A surface that mixes charged and nonpolar side chains poses a double problem: a binder must cover the greasy parts without burying a charge that has no partner. This site on the transcription elongation factor GreA, from Katanobacteria, sets acidic residues and a lysine among prolines, leucines and a methionine. The binder is a nanobody, and every structure and effect on binding described here is computed, not measured.

Target sequence, possibly a single domain: MYIKDKNEKVMLTKEGLEELKRELQELIDVKRPEVVTKISVARDMGDLSENAAYVSARDQQAFIEGRISELEDIIKKAVVSTGVSSGGIVSVGSKIRVHVDGGEEEYIVVGAPEADPKEGKISHESPLGNALVGKKVGDKVEIEAPMGKLVYTILSVS

Starting nanobody: QVQLVESGGGLVQAGGSLRLSCTASGRTFDDYAMAWFRQAPGKERDRVSAISWSGGSTWYHDSVKGRFTISRDNAKNTVYLQMNSLKPEDTAVYYCAALDRLVSASGDSFDYWGQGTQVTVSS

The two are predicted to dock like this:
Amino acid sequence: MYIKDKNEKVMLTKEGLEELKRELQELIDVKRPEVVTKISVARDMGDLSENAAYVSARDQQAFIEGRISELEDIIKKAVVSTGVSSGGIVSVGSKIRVHVDGGEEEYIVVGAPEADPKEGKISHESPLGNALVGKKVGDKVEIEAPMGKLVYTILSVS
Amino acid sequence: QVQLVESGGGLVQAGGSLRLSCTASGRTFDDYAMAWFRQAPGKERDRVSAISWSGGSTWYHDSVKGRFTISRDNAKNTVYLQMNSLKPEDTAVYYCAALDRLVSASGDSFDYWGQGTQVTVSS
Repeated sequence: MYIKDKNEKVMLTKEGLEELKRELQELIDVKRPEVVTKISVARDMGDLSENAAYVSARDQQAFIEGRISELEDIIKKAVVSTGVSSGGIVSVGSKIRVHVDGGEEEYIVVGAPEADPKEGKISHESPLGNALVGKKVGDKVEIEAPMGKLVYTILSVS
Repeated sequence: QVQLVESGGGLVQAGGSLRLSCTASGRTFDDYAMAWFRQAPGKERDRVSAISWSGGSTWYHDSVKGRFTISRDNAKNTVYLQMNSLKPEDTAVYYCAALDRLVSASGDSFDYWGQGTQVTVSS
């Protein structure tokens, strides 16, 4: 059974794509050689089946190789959004100002790999980001959150 | 970092009332949605009630709806849980928790937790 969703494009900002490329290069040039060395050193120190340093280094290697593979796939599938919305419609890369719960918040809608909610970067695939994409100034979206329903009103799109 | 301290727990007879308080220190309280959780012996921790950072939105577990009221006073950095018509089933350790408003729509993991306060309801 095929899962065709593996071939879907990944929407990113230009800045997001460059950051992922830098992360990939650091993993390949720095982290991968480091963990190979850690494994070699740990192997030299004794019984591999019960060597905590060896097990830890092998776990780290698996994480590094998995992340490298993931980043290579993301970059291969990347589609860069300019962030300029035609007609003031929210899209990946849009900077939006909203009213929610008695105050104003500012977000940038980004690709899923770029998400960092504490920095105001929300994934277009998140409940909030998905609801906002395609909307314009004056529109309202309702999100179910742990503290109840939240209503976001779009104040500006840039 | 936010530190949360609960108070107001204790022993009360069924049908009685208690008011729990949770006071926050550290970062600006207005940045956090707040919640009360409870955990009875041998059970998983359950969300009891939650309130948005302004107080404009609230949520209640069905088992407490109509009996418990959550509120907050941002000037005092305090969230309250008014518990009325208490039942023995409400017996638990009650925890205060905080969630940063910038991540509130992305998940239901609360970042900061108090030490808890015991509530015991006798029949």

Numbering is sequential along each chain. Target residues are labelled as GreA or the target's, and all others are the nanobody's. At the start, CDR2 gathers around GreA D101, while CDR3 reaches GreA E105, P117, K118, L128 and P146. Each mutant is compared with the template, the best design so far.

## Positions 55 and 56

G55→N/G56→D is predicted to be deleterious. Both CDR2 glycines only graze GreA D101. N55 finds no steady partner, D56 presses its negative charge against that aspartate, and W59 loses GreA M147. Repulsion is a plausible cause, though losing flexible glycines may also matter.

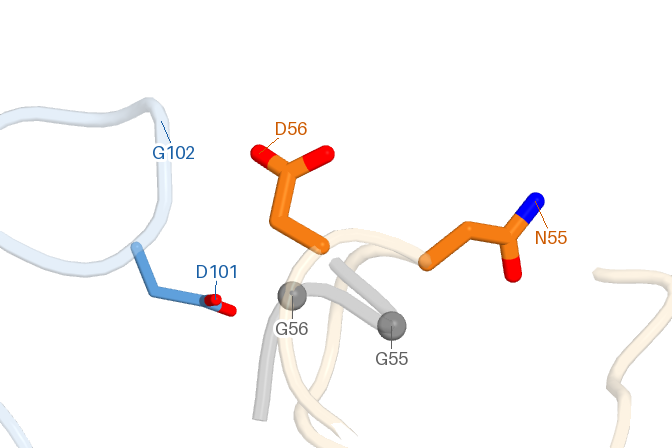
G55→N/G56→D near GreA D101 and G102, with old side chains gray, new ones orange and target residues blue. These views use one predicted model apiece and draw its polar contacts as dashes; the description keeps to bonds found in a majority of the models.

## Positions 106 and 110

S106→K/F110→Q ranks lower. In CDR3, S106 skims GreA P117 and F110 rests against GreA P146. The mutant cannot be placed reliably, but removing an aromatic partner for the proline may be costly.

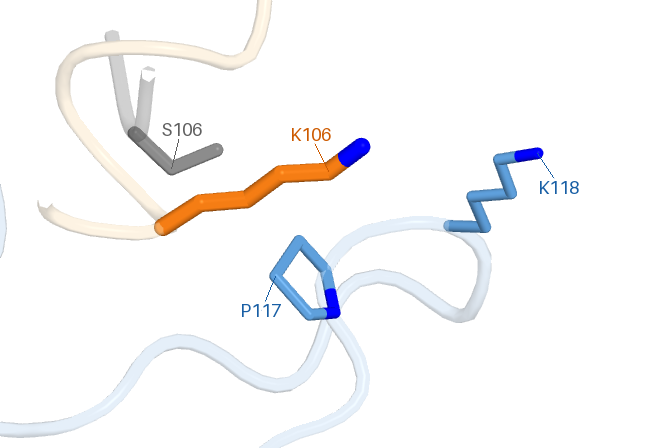
S106→K beside GreA P117 and K118.

## Positions 99 and 102

L99→N/L102→F is a predicted gain and becomes the template. L102 lies against GreA K118, whereas F102 reaches GreA Y107, P117, I122 and L128, a largely nonpolar patch suited to a ring. N99 meets GreA P146, which L99 only brushes. A33 also gains that proline as R47 leaves it, and V103 loses GreA P117. Neither CDR3 substitution can be credited alone.

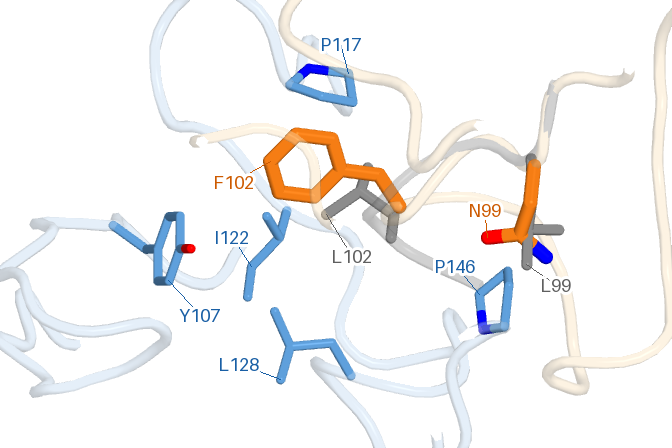
L99→N/L102→F among GreA Y107, P117, I122, L128 and P146, with the earlier binder laid onto the mutant's pose.

## Positions 103, 104 and 111

V103→L/S104→L/D111→E is expected to hurt badly. In the template, V103 and S104 hardly reach GreA P127, and D111 has no steady partner. All three CDR3 side chains grow, and no dependable pose emerges.

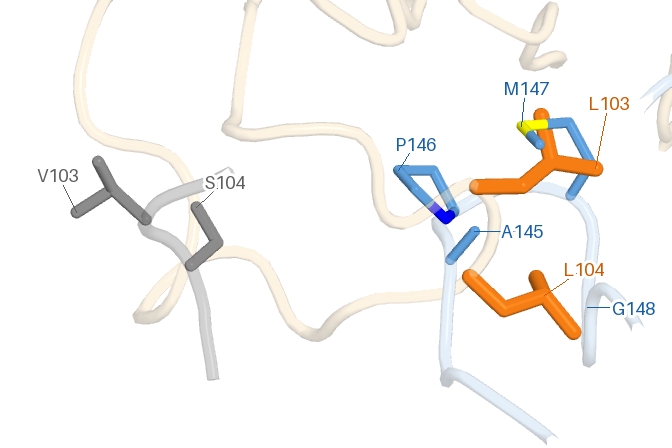
V103→L/S104→L near GreA A145, P146, M147 and G148, with the mutant laid onto the template's pose.

## Positions 104 and 111

S104→L/D111→E ranks far lower. Placement is uncertain even with V103 retained, so the previous loss does not require leucine at 103.

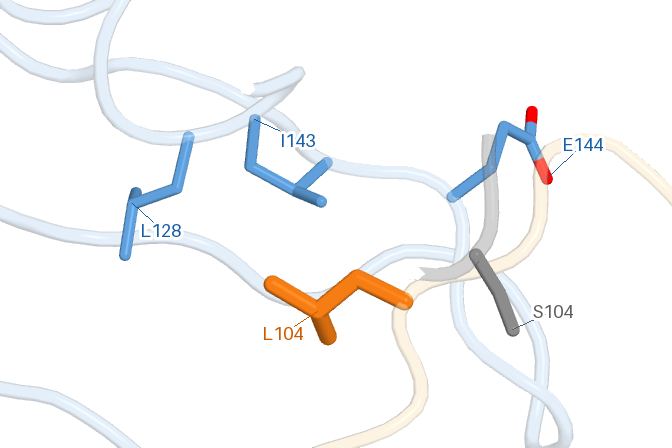
S104→L near GreA L128, I143 and E144.

## Positions 103 and 111

V103→L/D111→E is a large predicted loss. Keeping the small, polar S104 does not restore a reliable pose, and the template's sparse contacts here offer no explanation.

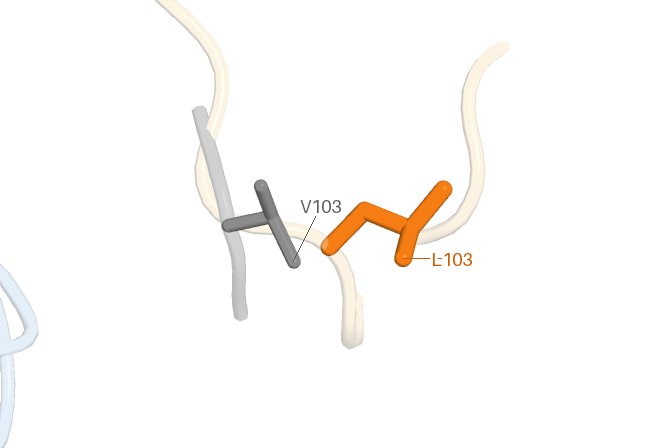
V103→L, with no target residue close enough to be drawn.

## Positions 103 and 104

V103→L/S104→L is predicted to be strongly deleterious, again without a trustworthy pose. Every pair from the triple mutant thus fares poorly on this template, and no one substitution explains all the losses.

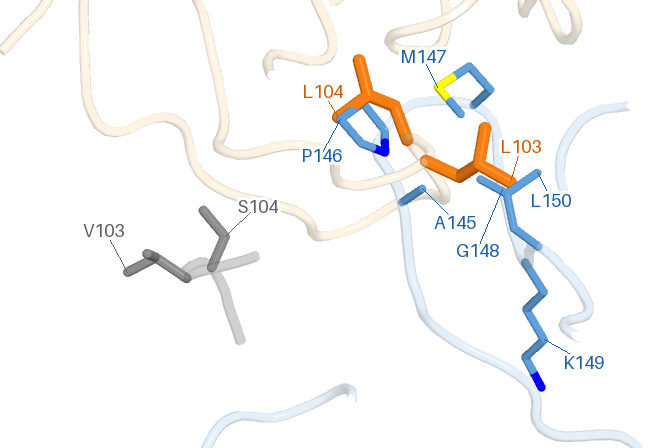
V103→L/S104→L near GreA A145 through L150, with the mutant laid onto the template's pose.

## Positions 101 and 107

R101→Y/G107→S ranks much lower. CDR3's R101 forms a salt bridge with GreA E105, which tyrosine cannot reproduce, while G107 skims GreA E144 to P146. With no reliable pose, both lost charge pairing and a stiffer loop remain possible causes.

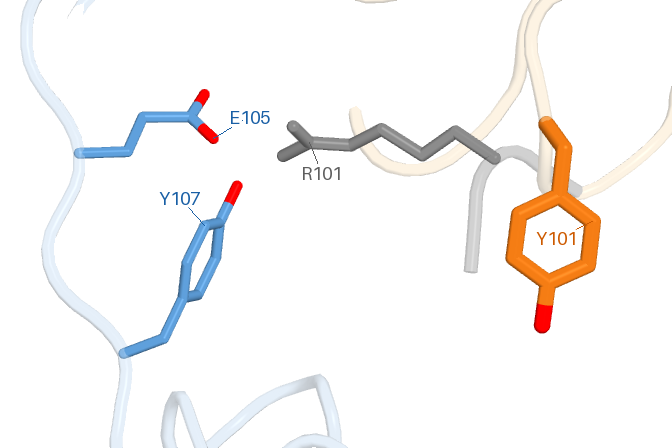
R101→Y beside GreA E105 and Y107, with the mutant laid onto the template's pose.

## Positions 53, 104 and 106

W53→Y/S104→Y/S106→K is expected to hurt. W53 in CDR2 covers GreA V100, D101 and L150. The smaller Y53 keeps the aspartate and hydrogen-bonds to GreA E105, but gives up both nonpolar partners. Y104 settles against GreA P127, and K106 holds nothing steadily. The new contacts may not repay the lost hydrophobic cover.

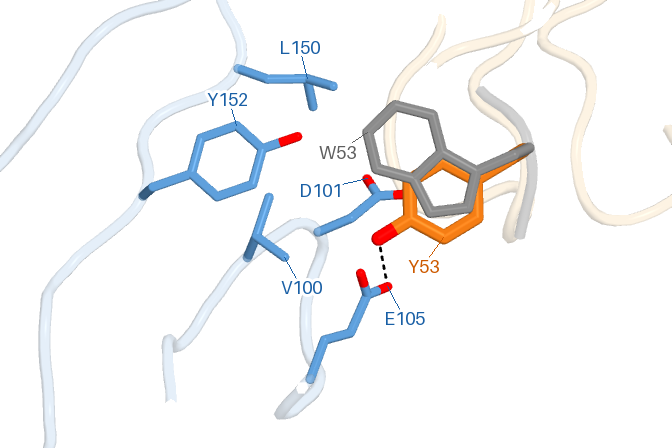
W53→Y among GreA V100, D101, E105, L150 and Y152.

## Positions 101 and 106

R101→H/S106→R brings a large predicted loss and no dependable pose. Histidine is shorter than arginine and mostly neutral, a poor replacement in the salt bridge with GreA E105. Both mutants lacking R101 fare badly, which suggests the charge matters, but each carries a second substitution.

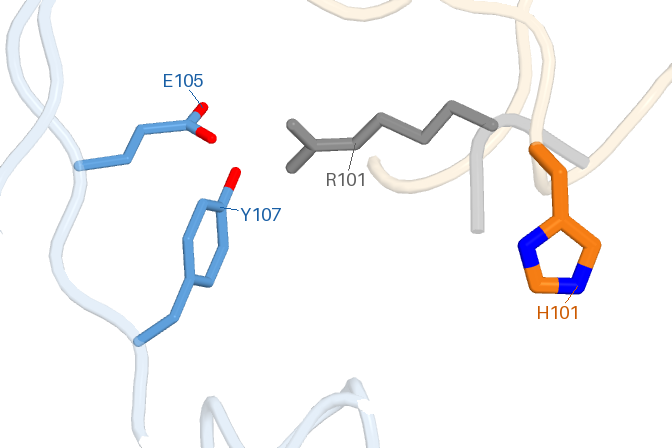
R101→H beside GreA E105 and Y107, with the mutant laid onto the template's pose.

## Positions 99, 104 and 111

N99→I/S104→L/D111→E ranks higher and becomes the template. The pose shifts: L104 lies across GreA A145, P146 and M147, a good nonpolar match, and the longer E111 forms a salt bridge with GreA K118. R47 replaces A33 against GreA P146, R101 and F102 pack against GreA E105, and F102 leaves GreA P117.

S104→L/D111→E ranks far lower with N99, so N99→I makes the difference in this combination. Yet I99 gives up the asparagine's contact with GreA P146 and has no steady target partner. It may act indirectly, by shaping CDR3.

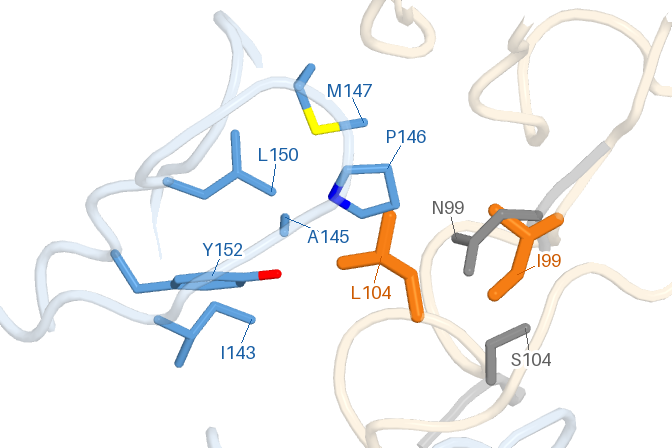
N99→I/S104→L near GreA I143, A145, P146, M147, L150 and Y152, with the earlier binder laid onto the mutant's pose.

## Positions 52 and 111

S52→F/E111→D is predicted to be strongly deleterious. F52 contacts GreA D101, M147 and L150 but cannot make the serine's hydrogen bond to the aspartate. S57 picks up bonding to GreA D101, while W53 loses a hydrogen bond there and its packing on GreA V100 and D101. The shorter D111 drops the salt bridge with GreA K118. Either disruption could be responsible.

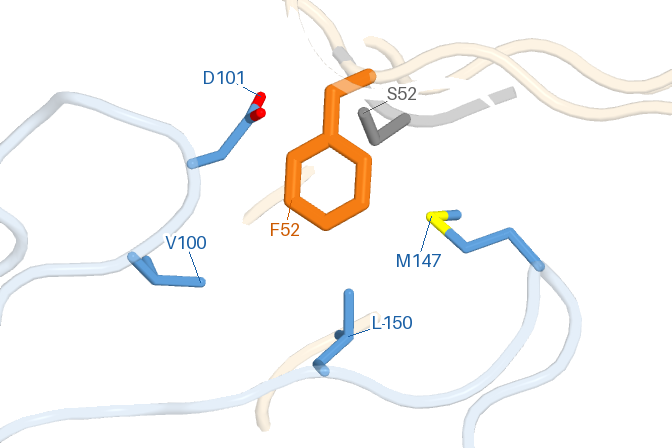
S52→F among GreA V100, D101, M147 and L150.

## Positions 54, 56 and 102

S54→R/G56→A/F102→W ranks lower. R54 gains a salt bridge with GreA E105 and A56 a backbone bond to GreA D101, but the serine's side-chain bonding to that aspartate disappears, and W53 trades a bond there for one to GreA E105. W102 moves toward GreA P117 and K118, while V103 loses that lysine and A105 loses GreA Y107. The added bulk may unsettle both loops.

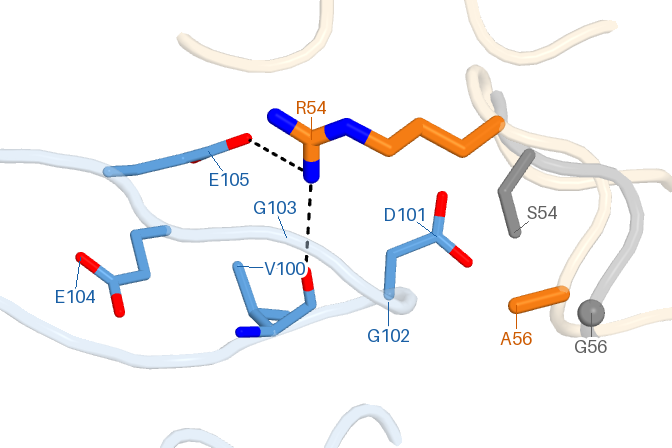
S54→R/G56→A along GreA V100 through E105.

## Positions 52 and 103

S52→E/V103→I is expected to hurt severely and yields no reliable pose. Glutamate replaces a hydrogen-bond donor to GreA D101 with a like charge, a likely problem. Enlarging V103, which now rests on GreA K118, may contribute.

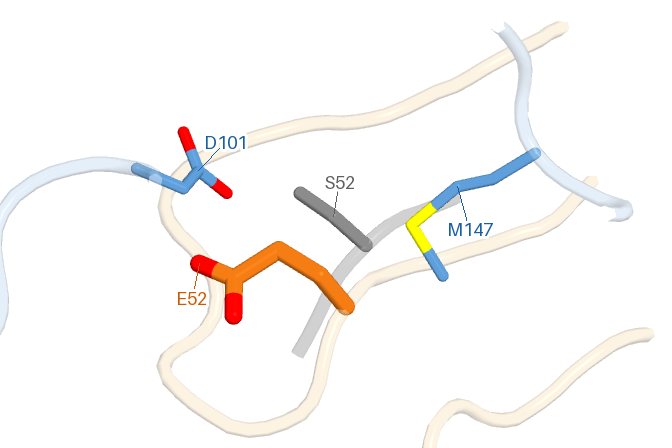
S52→E beside GreA D101 and M147.

## Positions 57 and 105

S57→G/A105→S is a large predicted loss. G57 keeps little of the serine's contact with GreA M147. S105 retains the packing and backbone hydrogen bond with GreA L128 but loses GreA Y107, perhaps because a hydroxyl suits this nonpolar spot poorly. Farther off, R47 loses its bond to GreA P146, F102 leaves GreA E105 and S106 leaves GreA P117.

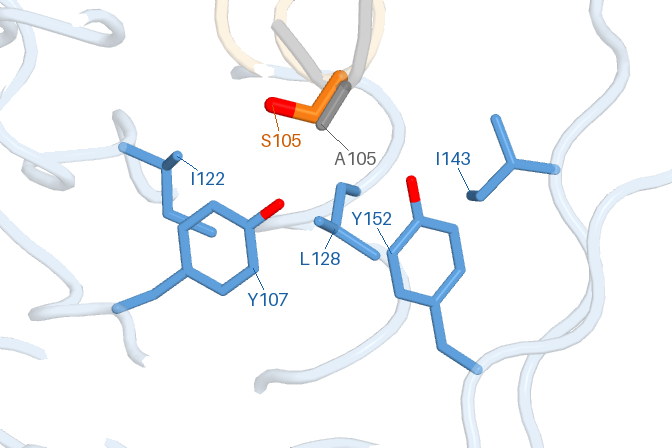
A105→S among GreA Y107, I122, L128, I143 and Y152.

## Positions 57 and 102

S57→N/F102→L is predicted to be neutral, and the template stays. N57 keeps GreA M147, adds GreA L150 and hydrogen-bonds to GreA D101. L102 holds GreA Y107 but not E105. Both substitutions may be tolerated, or their effects may cancel.

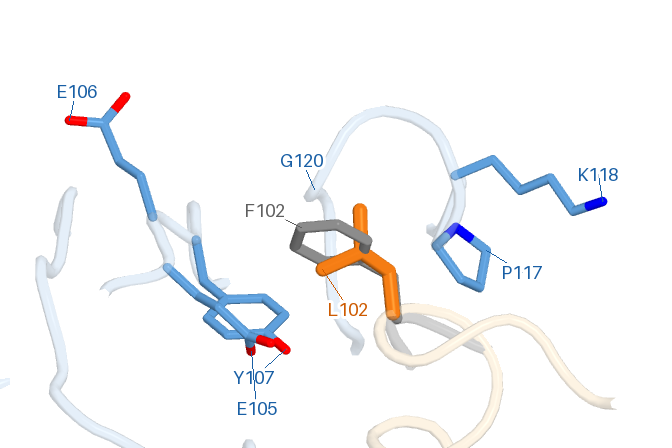
F102→L near GreA E105, E106, Y107, P117, K118 and G120.

## Positions 102, 104 and 105

F102→H/L104→M/A105→W ranks far lower. H102 leaves GreA E105 and Y107 for K118, and M104 swaps GreA A145 for L150. W105 spreads over GreA P117, I122, S126, L128 and I143 but loses the backbone bond to GreA L128. R101 and S106 also lose packing. The tryptophan may prop CDR3 out of position, though its effect is not isolated.

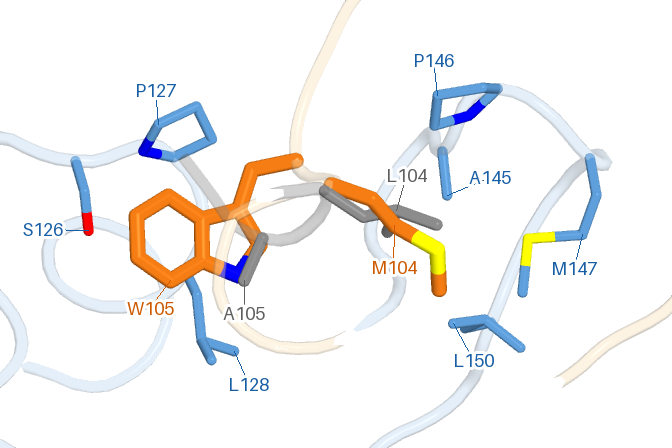
L104→M/A105→W near GreA S126 to L128, A145 to M147 and L150, with the earlier binder laid onto the mutant's pose.

## The resulting design

The best design carries L99→I/L102→F/S104→L/D111→E, all in CDR3. It ranks far higher than the start, with a moderately confident predicted interface.

Final sequence: QVQLVESGGGLVQAGGSLRLSCTASGRTFDDYAMAWFRQAPGKERDRVSAISWSGGSTWYHDSVKGRFTISRDNAKNTVYLQMNSLKPEDTAVYYCAAIDRFVLASGDSFEYWGQGTQVTVSS

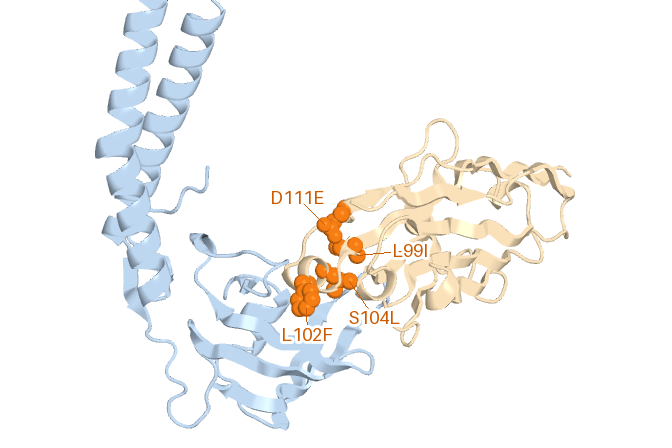
The final complex, with GreA pale blue, the nanobody pale orange and side chains that differ from the start as orange spheres.

## What the target wants

Most of the evidence comes from combined substitutions, so these preferences are inferences. Around GreA D101, the predictions favor small hydrogen-bond donors at 52 and 54, with W53 covering GreA V100 and L150. They also favor complementary charges with enough reach: R101 for GreA E105 and E111 for GreA K118.

The target's A145 to M147 stretch takes nonpolar cover from L104, F110, A50 and W59, supported by framework R47 and a serine or asparagine at 57. Against GreA Y107, the predictions favor phenylalanine or possibly leucine at 102, and alanine at 105, whose backbone bonds to GreA L128. L104 and E111 are favored together with I99 and disfavored with N99.

The predictions argue against acids beside GreA D101, bulk at 52 or 54, replacing R101, and enlarging V103 or A105. Extra contacts appear to be worth little when they cost existing hydrogen bonds.